Mutating a minibinder against urease accessory protein UreE

The target is UreE from Lactobacillales, an accessory protein that helps deliver nickel to urease. The sequence used may be just one domain of it.

Target sequence: MILTHVYRKIEEIPNIDTYHLETATVSSDDLMKSILRVKTDHGNEYGIRLEDPSQIMENGTTFQLGDHELLVLNVLADEAIVITPKDINEMGVIAHLLGNLHKPIQVQNGQITLLFDKVVVLTLDKHRVNYEIKKVTLDQPMRYADLTNGK

The site spans helical residues I10, E11, I16 and D17, nearby loop residues such as N15, D41 and N59, and strand residues including T23, T25 and V72 to L76. The binder has 73 residues and faces the site with its first and third helices.

Starting design: DELTEEEERSAREMLALIRFYVKQLVQNGKIEGEDAEAYAAALLSFFKFLQKEKGSEEARTIMIRILRRLANQ

This is the structural model for those sequences.
């Protein structure tokens, strides 16, 4: 069974206690795939391929499986590099460095977040960029900082 | 018989949400699996306290905000 439309976030569903919930645990990396296959805590398997590319999958996203039956995504926290640039000029330098490494990033609230990568850490250290390693749940699609149109 | 039918329904809905977030906290290593039931019960008790202080709708809003913060730390 292939699911193509996000229903609602679990916290927004009225009478959620009346639903049969099947939870699929996924990583942030899994959410970057064009087709995602998940296995629920009940042993059932589903494919996910969103027809609307503007739809966002995040922690607590649900899909309808049937009448009063929902699949709920549980997004695992992953190790991430969180960078807080000092100013807009440093932000630009960092985005350029990460674009050269072809790493997808999230830019929000003055911070750059990307999945842990040893090469990225070495590059940041070389350029004396301050960063933290945190376990986080990524709640937005990651984007490439590639300004050269890739390859 | 302190809770109305509406308050009990609201508490059952909140328990379902609490269970989802507590499961995530366990899977993310924020709490131990053996503590999950006690943690969920404590959160539900706090919700019921808020429910009596502020009504079900405001209690729900506050609790969802708390649960989201716990999940994002």
């Amino acid at each position: 069974m292939i699911l193509t439309h996000v229903y609602r976030k679990i916290e927004e569903i009225p009478n959620i206690d009346t639903y049969h919930l099947e939870t699929a645990t996924v990583s942030s990396d899994d959410l970057m795939k064009s087709i995602l296959r998940v296995k629920t805590d009940h042993g059932n398997e589903y494919g996910i391929r969103l027809e609307d590319p503007s739809q966002i999958m995040e922690n607590g996203t649900t899909f309808q499986l049937g009448d009063h039956e929902l699949l709920v995504l549980n997004v695992l926290a992953d190790e991430a590099i969180v960078i807080t640039p000092k100013d807009i000029n440093e932000m630009g330098v960092i985005a350029h460095l990460l674009g050269n490494l072809h790493k997808p990033i999230q830019v929000q609230n003055g911070q750059i977040t990307l999945l842990f990568d040893k090469v990225v850490v070495l590059t940041l250290d070389k350029h004396r960029v301050n960063y933290e390693i945190k376990k986080v749940t990524l709640d937005q699609p990651m984007r490439y900082a590639d300004l050269t149109n890739g390859k | 018989d302190e809770l109305t039918e509406e308050e009990e329904r609201s508490a059952r809905e909140m328990l379902a949400l609490i269970r989802f977030y507590v499961k995530q906290l366990v899977q993310n290593g924020k709490i131990e699996g053996e503590d999950a039931e006690a943690y969920a019960a404590a959160l539900l008790s706090f919700f019921k306290f808020l429910q009596k202080e502020k009504g079900s709708e405001e209690a729900r809003t506050i609790m969802i905000r708390i649960l989201r913060r716990l999940a994002n730390q």

All structures and effects on binding described here are computed, not measured. Each trial mutates the current lead, initially the starting design.

In trial 1 the binder undergoes E13->L, and its complex with the target is predicted to form less readily. E13, in the first helix, rests against target N15 and hydrogen bonds to its backbone, despite lying near the like charge of target D17. Leucine removes that repulsion but cannot make the bond, which may matter more. The variant cannot be placed confidently, and E13 stays.

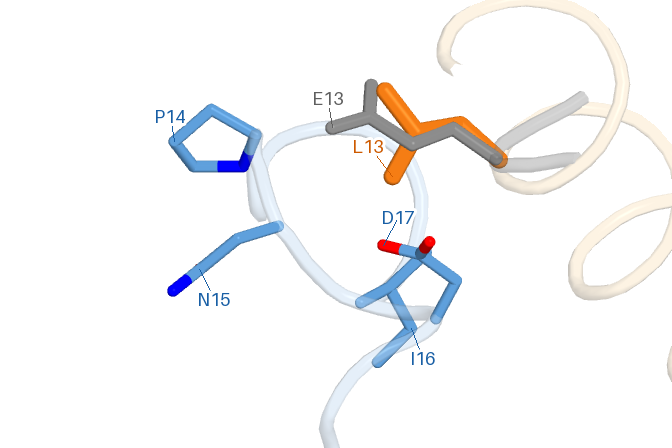
E13->L beside target P14, N15, I16 and D17, with the old side chain gray, the new one orange and target residues blue. In every panel, a dashed line is a polar contact in that particular model; a bond that most other predictions lack is treated as absent in the text.

Trial 2 makes I64->F in the binder: likely a poorer binder than the current lead, by prediction. I64, in the third helix, lies against target E11. A rigid aromatic ring may be too bulky there, though no reliable pose emerges to show it. The mutation is dropped.

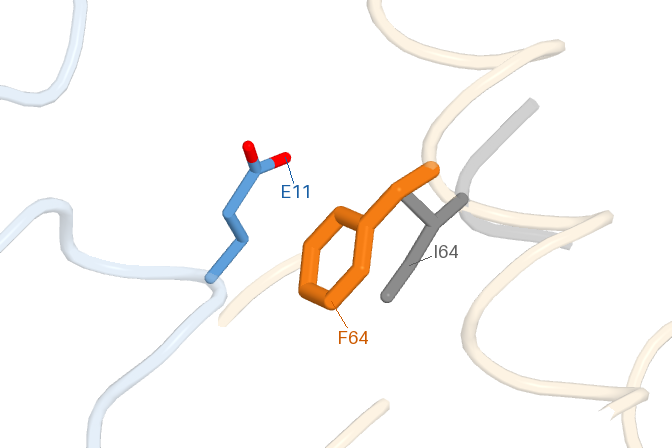
I64->F beside target E11.

Trial 3 sets the double variant R12->L and L17->I against the current lead, and the variant is predicted to bind much tighter. Both positions are in the first helix. L12 still touches target D17 but loses arginine's salt bridge, which binder R9 now supplies. L17 lay against target I10 and E11, whereas I17 keeps only E11. These contacts do not readily explain so large a gain, and this trial cannot apportion it. Both mutations are carried forward.

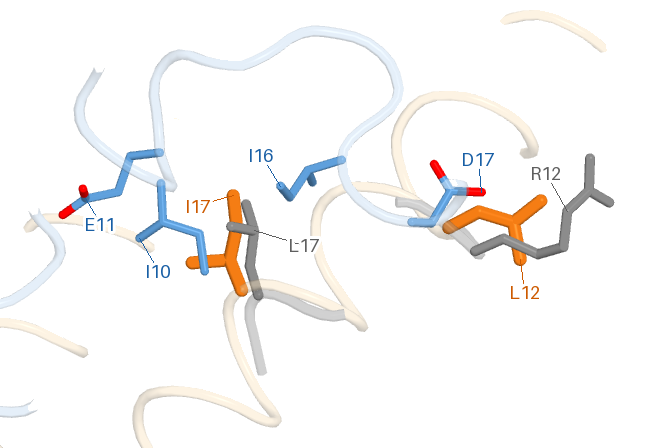
R12->L and L17->I with target I10, E11, I16 and D17.

If L12->M and R68->I are introduced together in trial 4, binding is expected to weaken sharply. L12 touches target D17, while R68, in the third helix, forms a salt bridge with target E11 near the like charge of target K9. Methionine keeps position 12 nonpolar, but isoleucine cannot pair with an acid. The lost bridge is a plausible cause, although neither mutation is isolated and the pose is uncertain. Neither is kept.

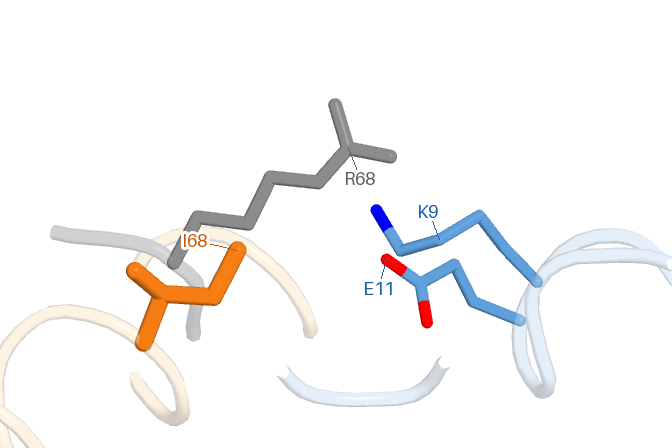
R68->I near target K9 and E11.

When the binder undergoes A16->K in trial 5, the complex is predicted to form far less readily. The methyl group of A16, in the first helix, sits against target I16 and D17. Lysine might in principle pair with D17, but the variant has no dependable pose, and the space is probably too tight for a long, charged chain. Alanine stays.

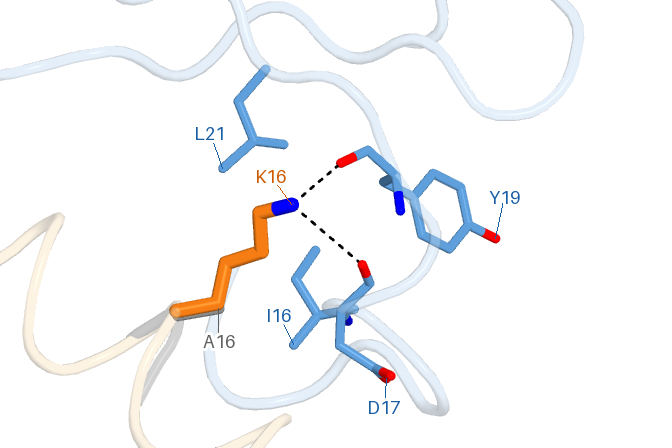
A16->K with target I16, D17, Y19 and L21.

Trial 6 makes Y21->H: the prediction is a much poorer binder than the current lead. Y21 extends from the first helix to hydrogen bond with target E11. Histidine can also donate a hydrogen bond, but it is shorter and may not reach. Its placement is unresolved, and the mutation is discarded.

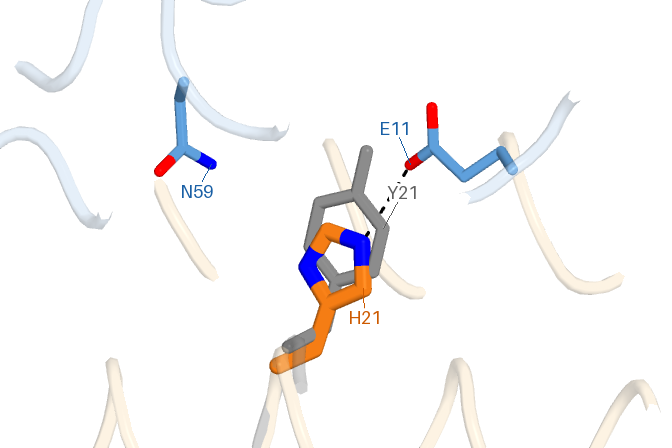
Y21->H near target E11 and N59.

Trial 7 compares Y21->F with the current lead, and the variant is predicted to bind far more weakly. Phenylalanine keeps the ring and removes only the hydroxyl. Even without a trustworthy pose, this points to the hydrogen bond with target E11 as the important feature. Tyrosine is retained.

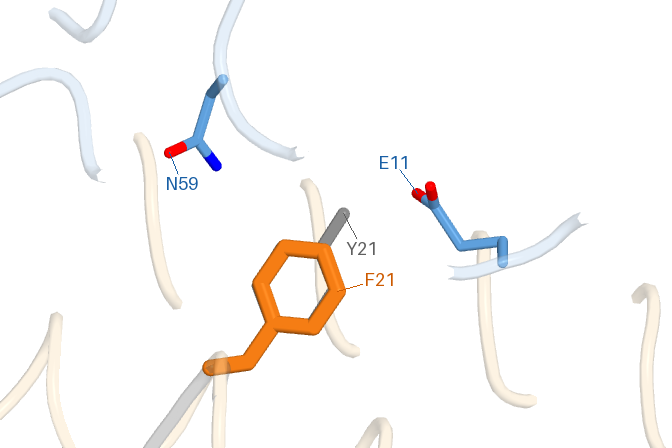
Y21->F laid onto the earlier design's pose, near target E11 and N59.

If Q24->K is introduced in trial 8, modelled binding weakens greatly. Q24, in the first helix, hydrogen bonds to target N59, N74 and the backbone of V75. An amide can both donate and accept, whereas lysine is longer, charged and only donates. It probably fits this network badly, and the model finds no convincing arrangement. The current lead stands.

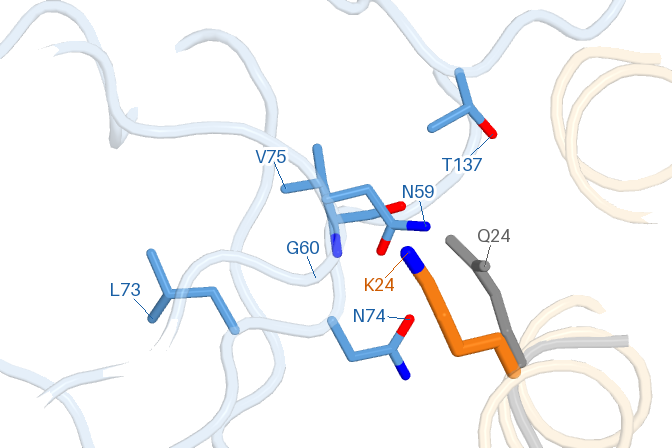
Q24->K laid onto the earlier design's pose, among target N59, G60, L73, N74, V75 and T137.

In trial 9 the binder undergoes E13->L again, now alongside L12 and I17, and the complex is expected to form much less readily. Once more the side chain cannot bond to the backbone of target N15, and the pose is uncertain. The neighboring changes do not appear to make glutamate dispensable, so it stays.

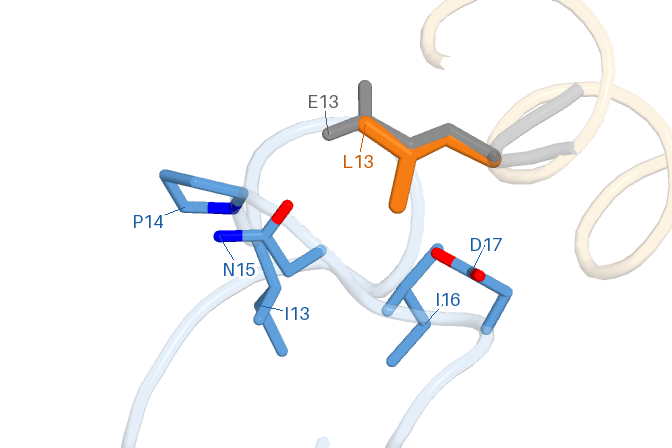
E13->L laid onto the earlier design's pose, with target I13, P14, N15, I16 and D17.

Trial 10 makes L12->A: predicted to be on par with the current lead. Alanine touches target D17 just as leucine does, suggesting that leucine's extra carbons add little. With no clear gain, L12 remains.

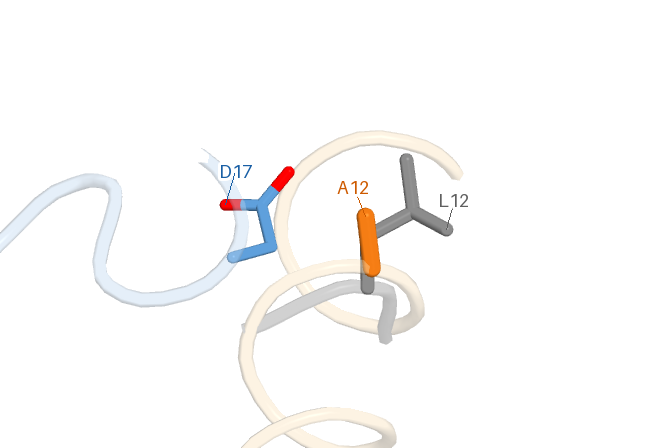
L12->A beside target D17.

Trial 11 weighs Q24->N against the current lead, and the variant is predicted to bind tighter. Asparagine, one carbon shorter, keeps the hydrogen bonds to target N59, N74 and the V75 backbone, while giving up the packing against N74. Elsewhere, binder I17 now touches target I16 and binder R68 settles against target E11, while the backbone of binder A71 loses a hydrogen bond to target T137. The shorter amide may let the helices seat more snugly. N24 joins the current lead.

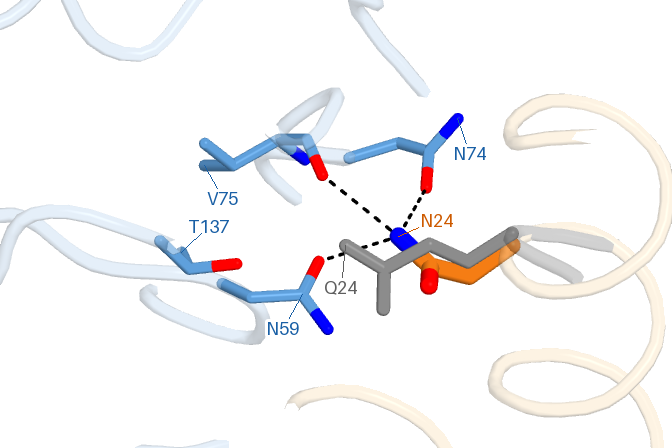
Q24->N with target N59, N74, V75 and T137.

If E13->I is introduced in trial 12, binding is expected to weaken markedly. Isoleucine rests on target P14, losing both the packing on N15 and the bond to its backbone. As with leucine, a nonpolar side chain seems a poor exchange for that polar contact. E13 is kept.

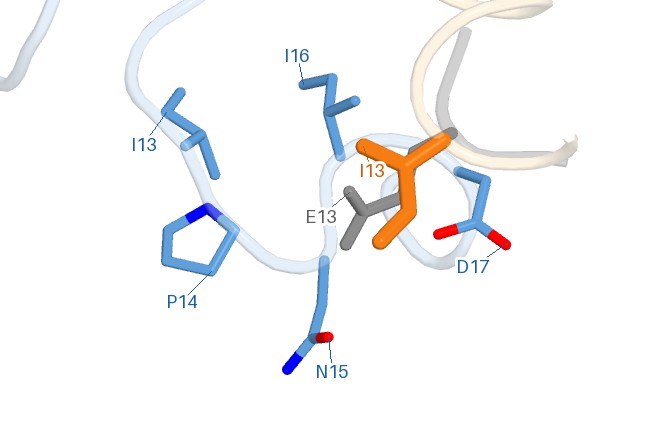
E13->I with target I13, P14, N15, I16 and D17.

When the binder undergoes R19->K in trial 13, the complex is predicted to form less readily. Neither residue at this first-helix position makes a lasting contact with the target, and the charge is unchanged, so the contacts leave the loss unexplained. Arginine stays.

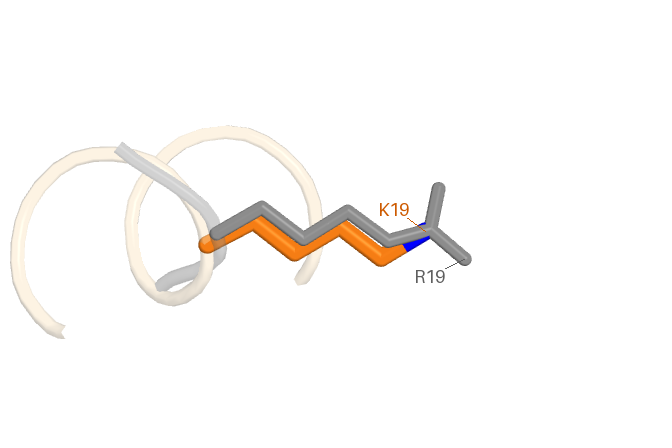
R19->K, with no target residue close enough to be drawn.

Trial 14 makes K23->F: by prediction, a far poorer binder than the current lead. K23, in the first helix, forms a salt bridge with target D41. Phenylalanine cannot be positioned with confidence, but trading a flexible cation for a neutral ring would plausibly leave that acid without its partner. The mutation is dropped.

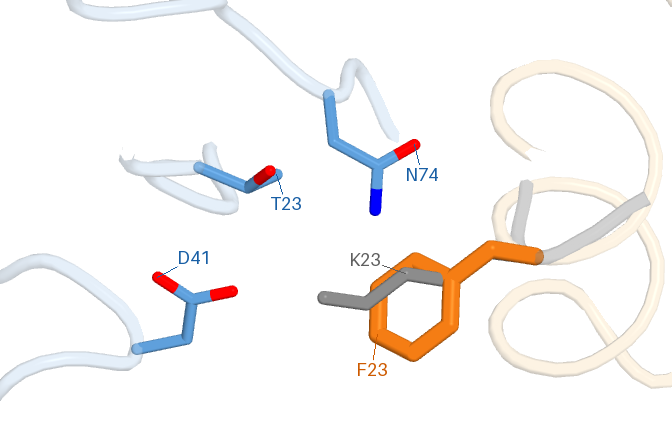
K23->F laid onto the earlier design's pose, near target T23, D41 and N74.

Trial 15 compares Q27->T with the current lead, and the variant is predicted to bind tighter. Q27, late in the first helix, hydrogen bonds to target T25 and N74. Threonine keeps only the bond to N74, but neighboring binder N28 gains one to the backbone of target V75. A compact polar side chain may let this end of the helix approach the strand more closely. T27 is carried forward.

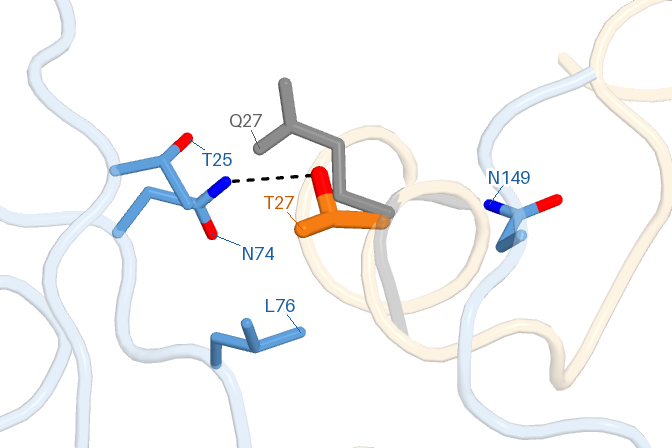
Q27->T with the old binder laid onto the new pose, near target T25, N74, L76 and N149.

If L12->R is introduced in trial 16, predicted binding stays about the same. Arginine regains its salt bridge with target D17 while binder R9 loses its own, so one bridge simply replaces another. Binder T27 also touches target L76. This tolerance hints that L17->I drove the gain in trial 3, although the background has since changed. L12 stays.

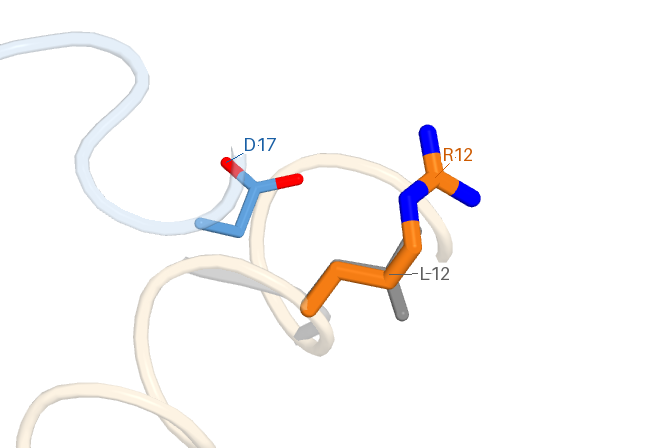
L12->R beside target D17.

In trial 17 the binder undergoes Y21->M, and the complex is expected to form far less readily. Methionine is flexible but has no hydroxyl to offer target E11, and it yields no reliable pose. Like histidine and phenylalanine, it seems unable to reproduce tyrosine's hydrogen bond, and it is not kept.

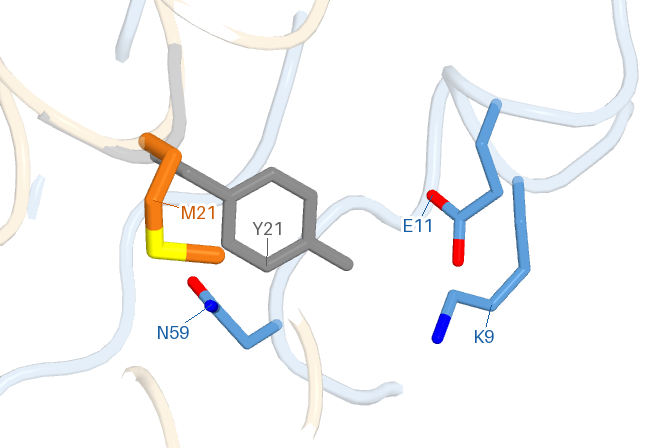
Y21->M laid onto the earlier design's pose, near target K9, E11 and N59.

The best design is the lead from trial 15, carrying R12->L, L17->I, Q24->N and Q27->T. It is predicted to bind far better than the starting design, with a confidently modelled interface.

Final design: DELTEEEERSALEMLAIIRFYVKNLVTNGKIEGEDAEAYAAALLSFFKFLQKEKGSEEARTIMIRILRRLANQ

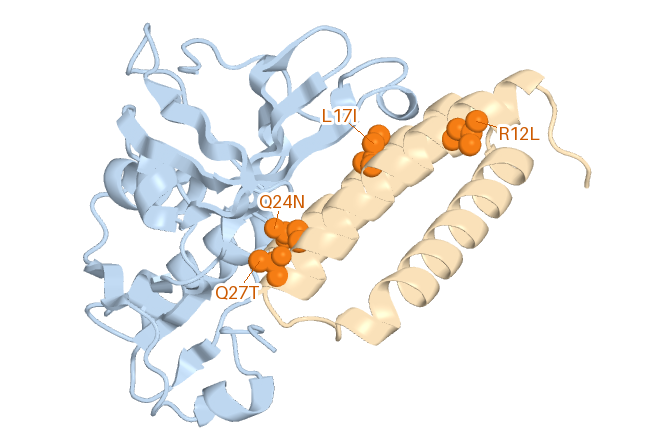
The final complex, with the target pale blue, the binder pale orange and side chains that differ from the start as orange spheres.

Against this target, the predictions favor a first helix with well-matched polar contacts around binder F20, which was never mutated but lies against target I10, N59, G60 and V72 to N74. On the binder, they favor glutamate at 13 for the target's N15 backbone, tyrosine at 21 for its E11, and lysine at 23 for its D41. Short polar residues, N24 and T27, suit the strand around target N74. Binder position 16 does better with small alanine, and 17 probably with isoleucine, while 12 accepts leucine, alanine or arginine. In the third helix, I64 and probably R68 are worth keeping against target E11.

The predictions argue against nonpolar replacements at binder positions 13, 21 and 23, histidine at 21, lysine at 16, 19 or 24, and phenylalanine at 64. The modelled gains come from modest changes that leave the main polar contacts in place.